Side-chain chemistry of a minibinder against cold shock protein CapB

The binding site on the bacterial cold shock protein CapB poses a mixed chemical problem: exposed aromatic rings lie across a β-sheet bordered by charged, flexible side chains. A binder must cover the rings without leaving nearby polar groups stripped of water and unpaired. Here, swaps in a 76-residue minibinder were tested against the baseline, the best design so far. All structures and binding effects were predicted by computation, and none was measured in a laboratory.

Target sequence: MDERETGVVKWFNDKKGYGFISRESGKDIFVHYSAIASEGFRSLKEGDRVEFSVKSDDKGQAAADVRKL

Starting binder: SGELDEEEERRIAEEFREEARERGFDLDEFAERLDDEDPSSPRELALRAAFEMFKDGESLEEKRRAMEKFIQYLQP

The predicted pose of the binder on its target:
């Protein structure tokens, strides 16, 4: 079962579709636009509050199922 | 004033190269391949994102934060 966290988008490149979310605890986490779960809104901007899960494996750590709040 | 001058930018870029090299990573080689290859992993995408963030930075603080994220993702 995936735990949910909230955070704030610190940087997002609209052209490339990726960026970083700052977390209340822990280091910033990477986000790719394909992880954004909202219909029709697959972009983020600096300052957006988001809810997300963290996926970690031997290939790295990234935000998953990202939803704007 | 407040903007990075050419020497400041050169210094922080060299620090970035050194930090990466200490961890076995050739930053210049990485930069050369950015346009060629689609990355296949979250780590590679994160490294590219942090590198872009570094290039976008307009102050030492912004560039240093980007460098820190790059280094973070070098060390899973």
């Amino acid at each position: 079962m995936d735990e949910r966290e909230t955070g704030v988008v610190k940087w997002f490149n609209d052209k490339k579709g990726y960026g970083f979310i700052s977390r209340e605890s822990g280091k910033d986490i990477f986000v790719h636009y394909s992880a954004i779960a909202s219909e029709g809104f697959r972009s983020l901007k600096e300052g957006d509050r988001v809810e997300f899960s963290v996926k970690s494996d031997d290939k790295g750590q990234a935000a998953a199922d990202v939803r704007k709040l | 004033s407040g903007e990075l001058d050419e020497e400041e930018e050169r210094r922080i870029a060299e620090e970035f190269r050194e930090e990466a090299r200490e961890r076995g990573f050739d930053l210049d080689e990485f930069a050369e391949r950015l346009d060629d290859e689609d990355p296949s992993s979250p780590r590679e995408l994160a490294l590219r994102a942090a590198f872009e963030m570094f290039k976008d930075g307009e102050s030492l603080e912004e560039k240093r934060r980007a460098m820190e994220k790059f280094i973070q993702y070098l060390q899973p």

1. The first candidate combined P42->I and K69->R and was predicted to boost binding. On binder helix 3, proline had only grazed the target, whereas isoleucine lay against target G60, Q61 and A62. On helix 4, arginine kept lysine's contact with target F20 and salt bridge to D28. The added packing may have outweighed the loss of binder R43's backbone hydrogen bonds, although neither swap was tested alone. Both entered the baseline.

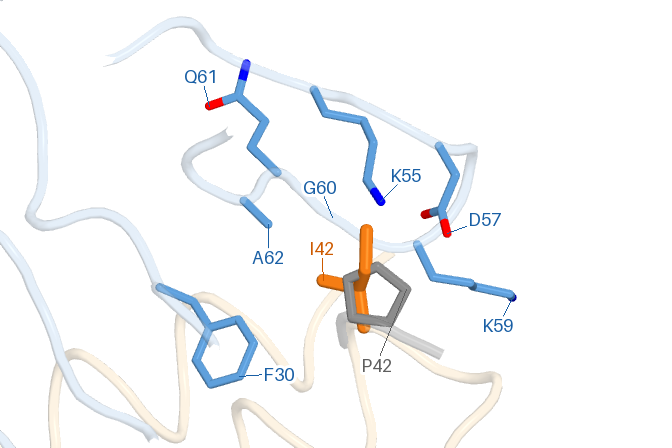
P42->I near target G60, Q61 and A62, with the old side chain gray, the new one orange and target residues blue. Dashes in these pictures mark polar contacts in a single prediction; a bond that most other predictions lack is treated as absent in the text.

2. Together, R43->E and Y73->W were computed to be highly unfavorable. Binder R43 had touched target K59, while Y73 had met target F20 and F30 and hydrogen-bonded to the backbone of F30 and Q61. No reliable complex emerged, perhaps because the larger indole could not reproduce tyrosine's bonds.

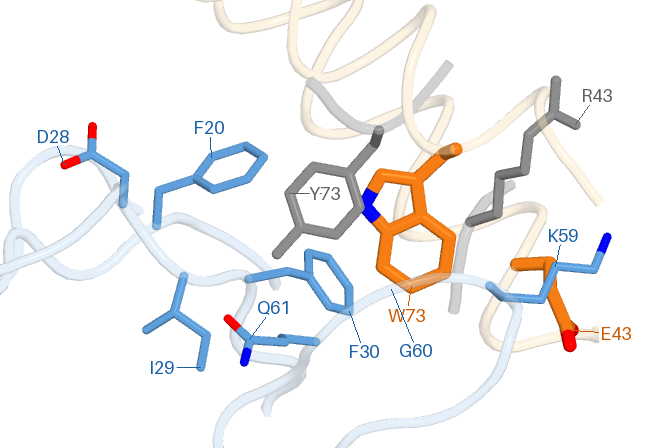
Y73->W and R43->E beside target F20, F30, K59 and Q61.

3. With I42->K and R43->H, predicted affinity was essentially unchanged. Lysine gave up isoleucine's packing against target G60, Q61 and A62, histidine still met target K59, and binder L45 gained contact with target Y18. These changes may have offset one another, and the baseline stood.

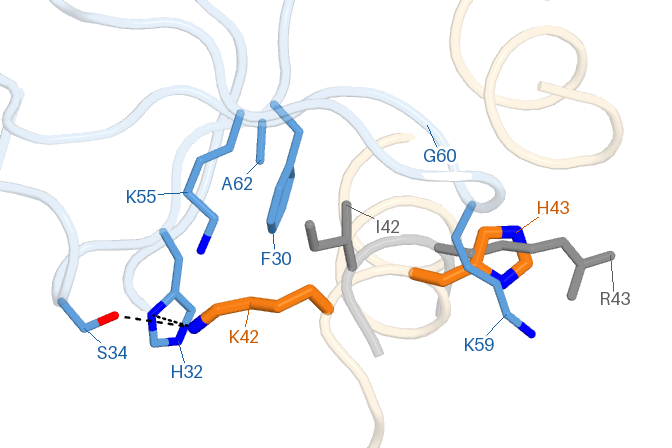
I42->K and R43->H near target F30, K59 and A62.

4. The swaps L45->D, A49->G, D56->Q and Q72->R were predicted to diminish binding greatly. Binder L45 had covered target F30, and A49 had nestled among target Y18, F20 and F30. Binder D56 and Q72 had hydrogen-bonded to target W11 and the D28 backbone, respectively. The candidate could not be placed confidently, plausibly because it offered the rings less nonpolar surface.

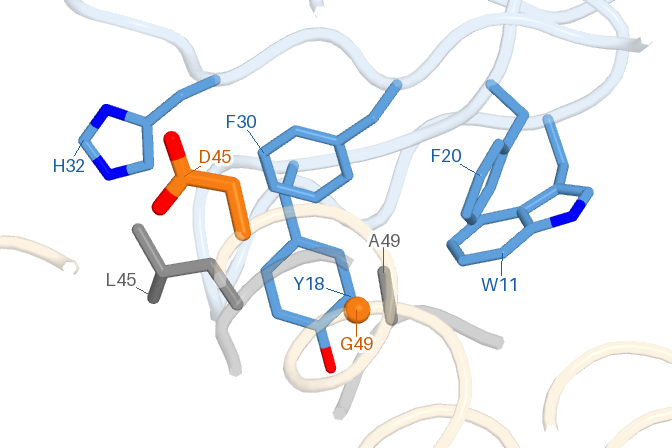
A49->G and L45->D beside target Y18, F20 and F30.

5. Pairing A49->V with D56->T gave a far poorer predicted binder, without a dependable pose. Branched valine may have crowded the target rings surrounding alanine, though replacing binder D56 also put its hydrogen bond to target W11 at risk.

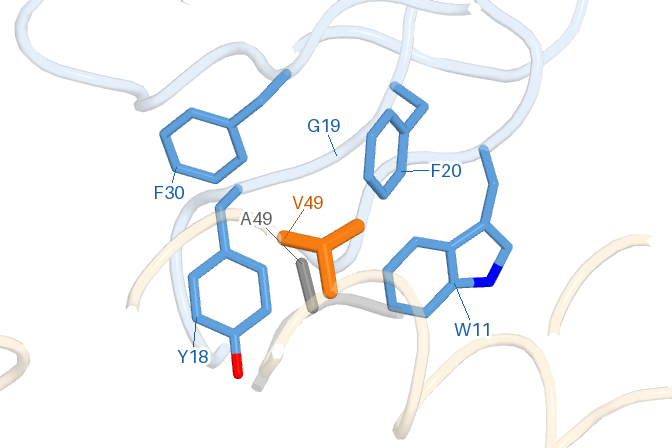
A49->V among target Y18, F20 and F30.

6. The combination of L45->F and Y73->W was predicted to be very harmful. Both original residues had touched target F30, and the enlarged pair yielded no trustworthy arrangement. Tryptophan at binder position 73 was shared with candidate 2, making it a suspect without isolating its effect.

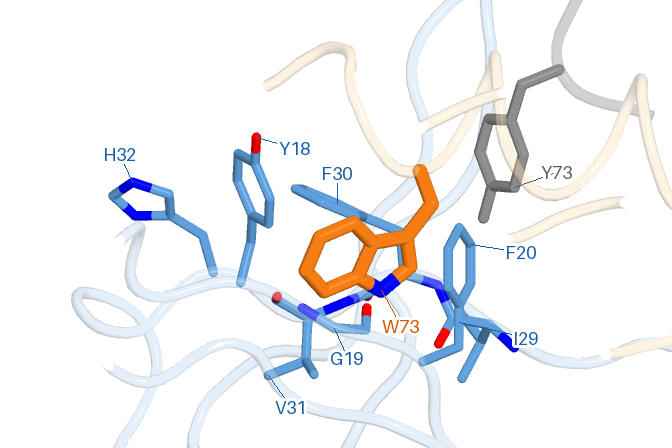
Y73->W, laid onto the earlier design's pose, near target F20, I29 and F30.

7. After E52->K and Y73->N, predicted affinity fell steeply, and the binding geometry was uncertain. Binder E52 had touched target W11 and formed a salt bridge with K16, so charge reversal may have introduced repulsion. Asparagine was probably too short to reach the target backbone as tyrosine had.

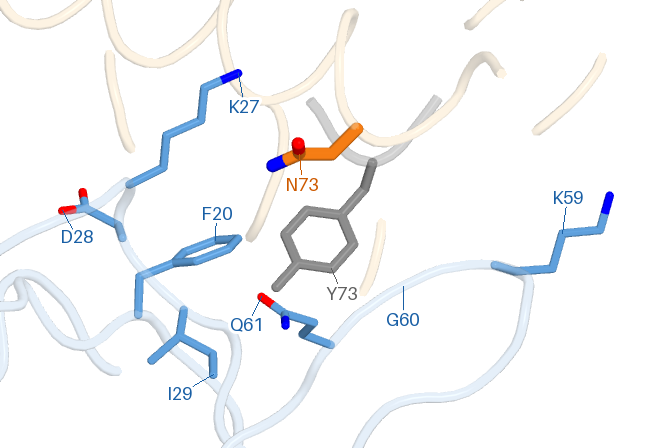
Y73->N, overlaid on the earlier pose, near target F20, I29 and Q61.

8. A candidate carrying I42->P, L45->Q, R65->M and R69->K was computed to be roughly neutral. Proline met target K59 and G60, glutamine preserved leucine's contact with F30, and lysine kept the salt bridge to D28. Methionine abandoned binder R65's own bridge to target D28 but removed a positive charge near target K10. That relief might have compensated for reversing the first candidate's swaps. The baseline was retained.

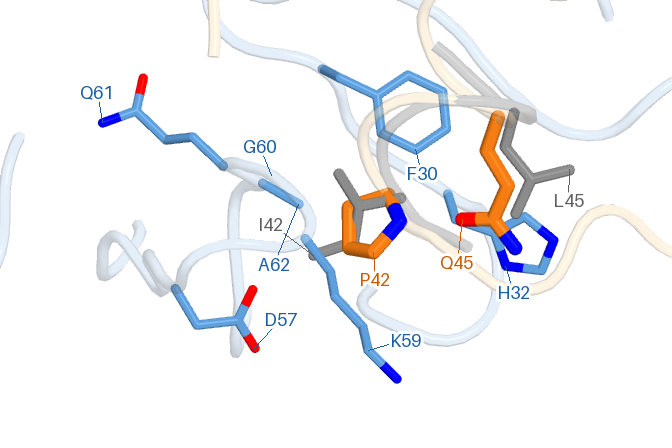
I42->P and L45->Q beside target F30, K59 and G60.

9. With E52->D and R69->I, predicted affinity rose. The shorter aspartate kept contact with target W11 and the salt bridge to K16, while adding a hydrogen bond to target Y18. Isoleucine stayed against target F20 and D28 without a salt bridge, and binder Y73 lost contact with F20. The new bond, or a nonpolar neighbor for F20, could explain the gain. Both swaps were carried forward.

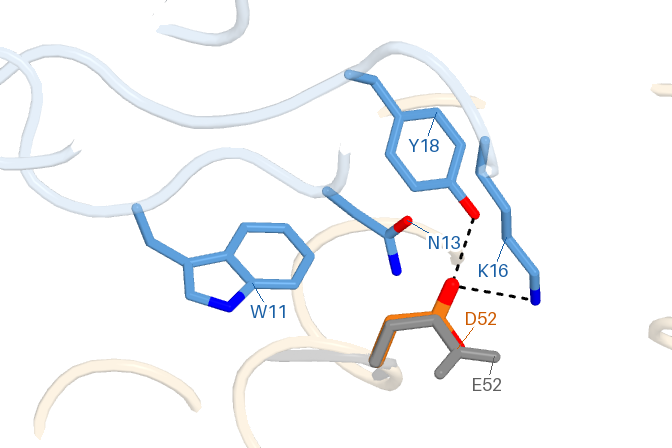
E52->D among target W11, N13, K16 and Y18.

10. The set I42->L, A46->M, A50->T and I69->V was computed to be strongly unfavorable and gave no credible complex. Binder A46 and A50 had rested directly against target F30 and F20, respectively, so larger side chains may not have fitted. Reshaping the two isoleucines could also have disturbed packing.

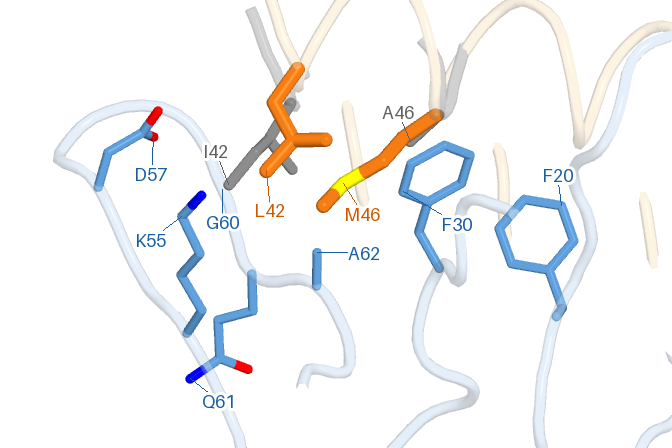
I42->L and A46->M, placed on the earlier pose, near target F30, G60 and A62.

11. Introducing L45->Q, D56->R, R65->A and P76->Q was predicted to be helpful. Glutamine 45 maintained contact with target F30, while the other new side chains only skimmed the target. Alanine removed the like-charge approach to target K10, and binder I42 gained a backbone hydrogen bond to target D57. These changes may have outweighed the lost hydrogen bond to target W11, salt bridges to target K16 and D28, and packing between binder Y73 and target F30. All four swaps joined the baseline.

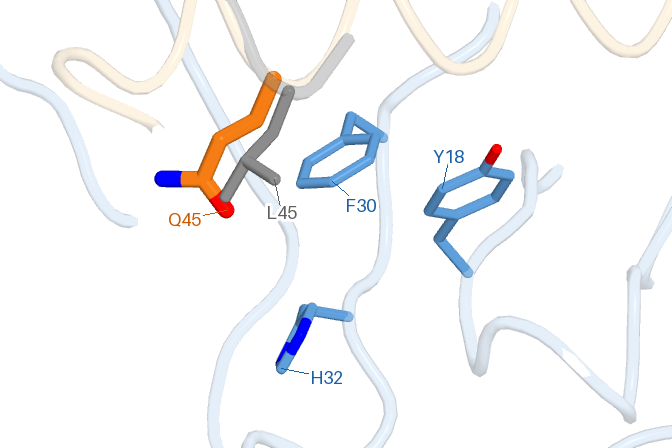
L45->Q beside target Y18, F30 and H32.

12. The swaps A50->L and I69->E were predicted to diminish binding sharply. Both original side chains had given target F20 nonpolar cover. No pose was reliable, but leucine may have crowded that ring, and glutamate may have repelled target D28.

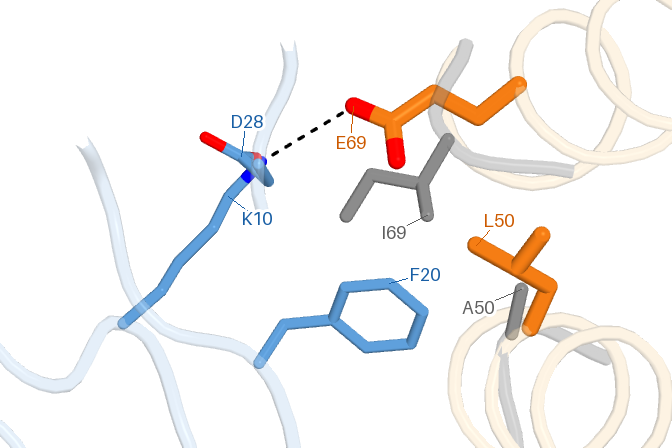
I69->E and A50->L near target K10, F20 and D28.

13. Combining I42->T with A46->L produced a much poorer predicted binder whose placement was unresolved. Binder I42 had fitted against target K55 to D57 and G60 to A62, where threonine offered less nonpolar surface. Leucine, like methionine earlier, may have been too large beside target F30.

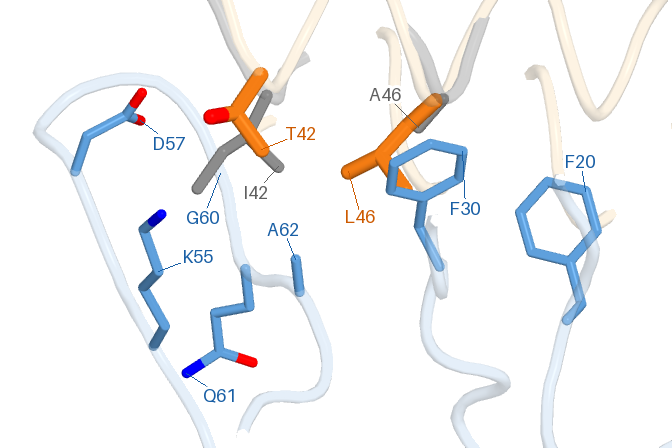
I42->T and A46->L, superimposed on the earlier pose, near target F30, D57 and A62.

14. The candidate bearing A50->E, D52->F, M53->W and I69->Y was computed to be very unfavorable, with no convincing bound structure. Phenylalanine could not supply aspartate's hydrogen bonds to target N13 and Y18. The other swaps added bulk around target F20, including where binder M53 had spanned W11 and F20, and probably overfilled the interface.

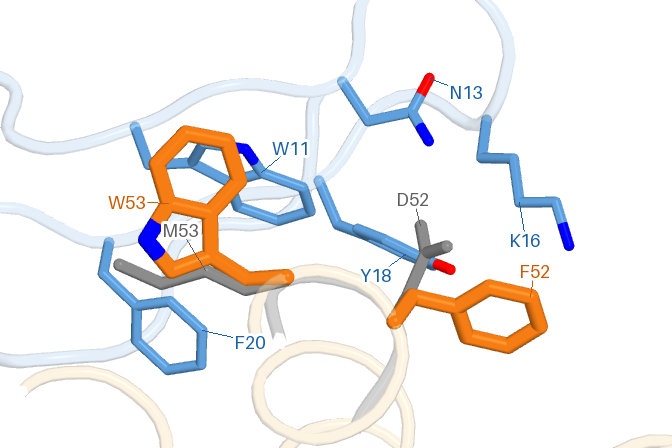
D52->F and M53->W, laid onto the earlier pose, near target W11, Y18 and F20.

15. Following Q45->R and I69->F, predicted affinity fell markedly. Both positions kept their partners, while arginine added a hydrogen bond to target H32 and phenylalanine reached target K10. Binder D52 also regained its salt bridge to target K16. These added contacts did not explain the decline.

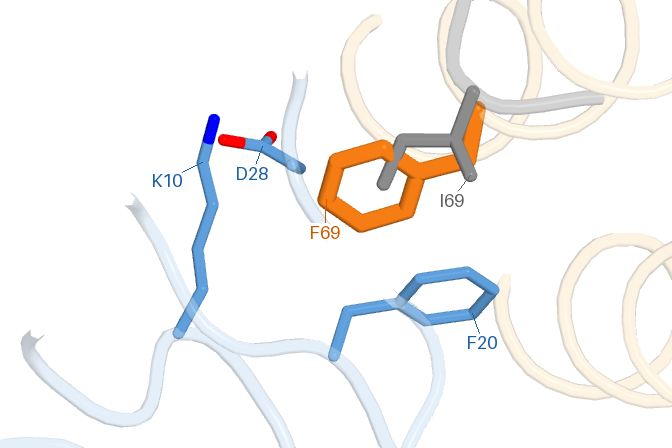
I69->F beside target K10, F20 and D28.

16. Together, S41->G, Q45->K, R56->Y and Y73->F were predicted to be severely harmful. Lysine still met target F30 and position 56 remained peripheral, but glycine lost serine's contact with target K59. Phenylalanine touched target F20 but, lacking a hydroxyl, forfeited the bonds to the backbone of F30 and Q61. That loss plausibly contributed, as did binder D52 parting from target W11 and N13, and binder M53 from target F20.

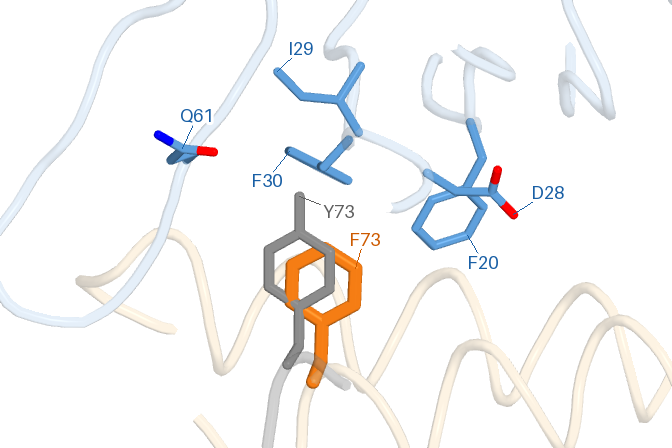
Y73->F near target F20, F30 and Q61.

The best design was candidate 11, a far better predicted binder than the start, with a confidently modelled interface. Its net swaps were P42->I, L45->Q, E52->D, D56->R, R65->A, K69->I and P76->Q.

Final binder: SGELDEEEERRIAEEFREEARERGFDLDEFAERLDDEDPSSIREQALRAAFDMFKRGESLEEKRAAMEIFIQYLQQ

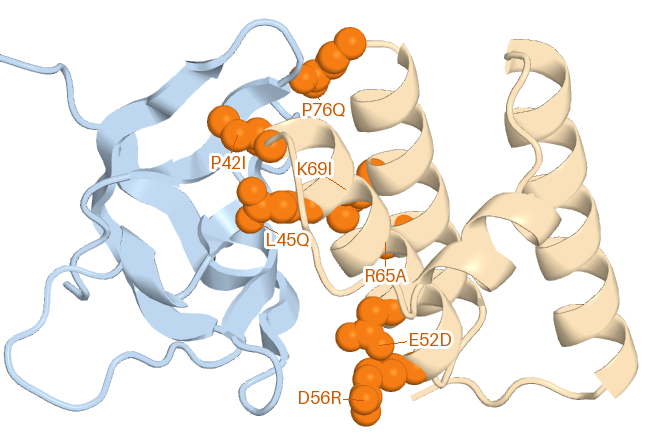
The final complex, with the target pale blue, the binder pale orange and side chains differing from the start as orange spheres.

Overall, the predictions favored a binder that left room for the target's rings: alanines at 46, 49 and 50 against target Y18, F20 and F30, flanked by the medium-sized nonpolar M53 and I69. Around this center, they favored isoleucine at 42 against target G60 to A62, aspartate at 52 bonding to target N13 and Y18, and tyrosine at 73 reaching the target backbone. Binder position 45 accommodated leucine or glutamine, and salt bridges to target K16 and D28 appeared dispensable. Because swaps always came in groups, these preferences remained inferences. On that basis, the predictions argued against enlarging the central alanines, replacing Y73, or placing an acidic or aromatic side chain at binder position 69.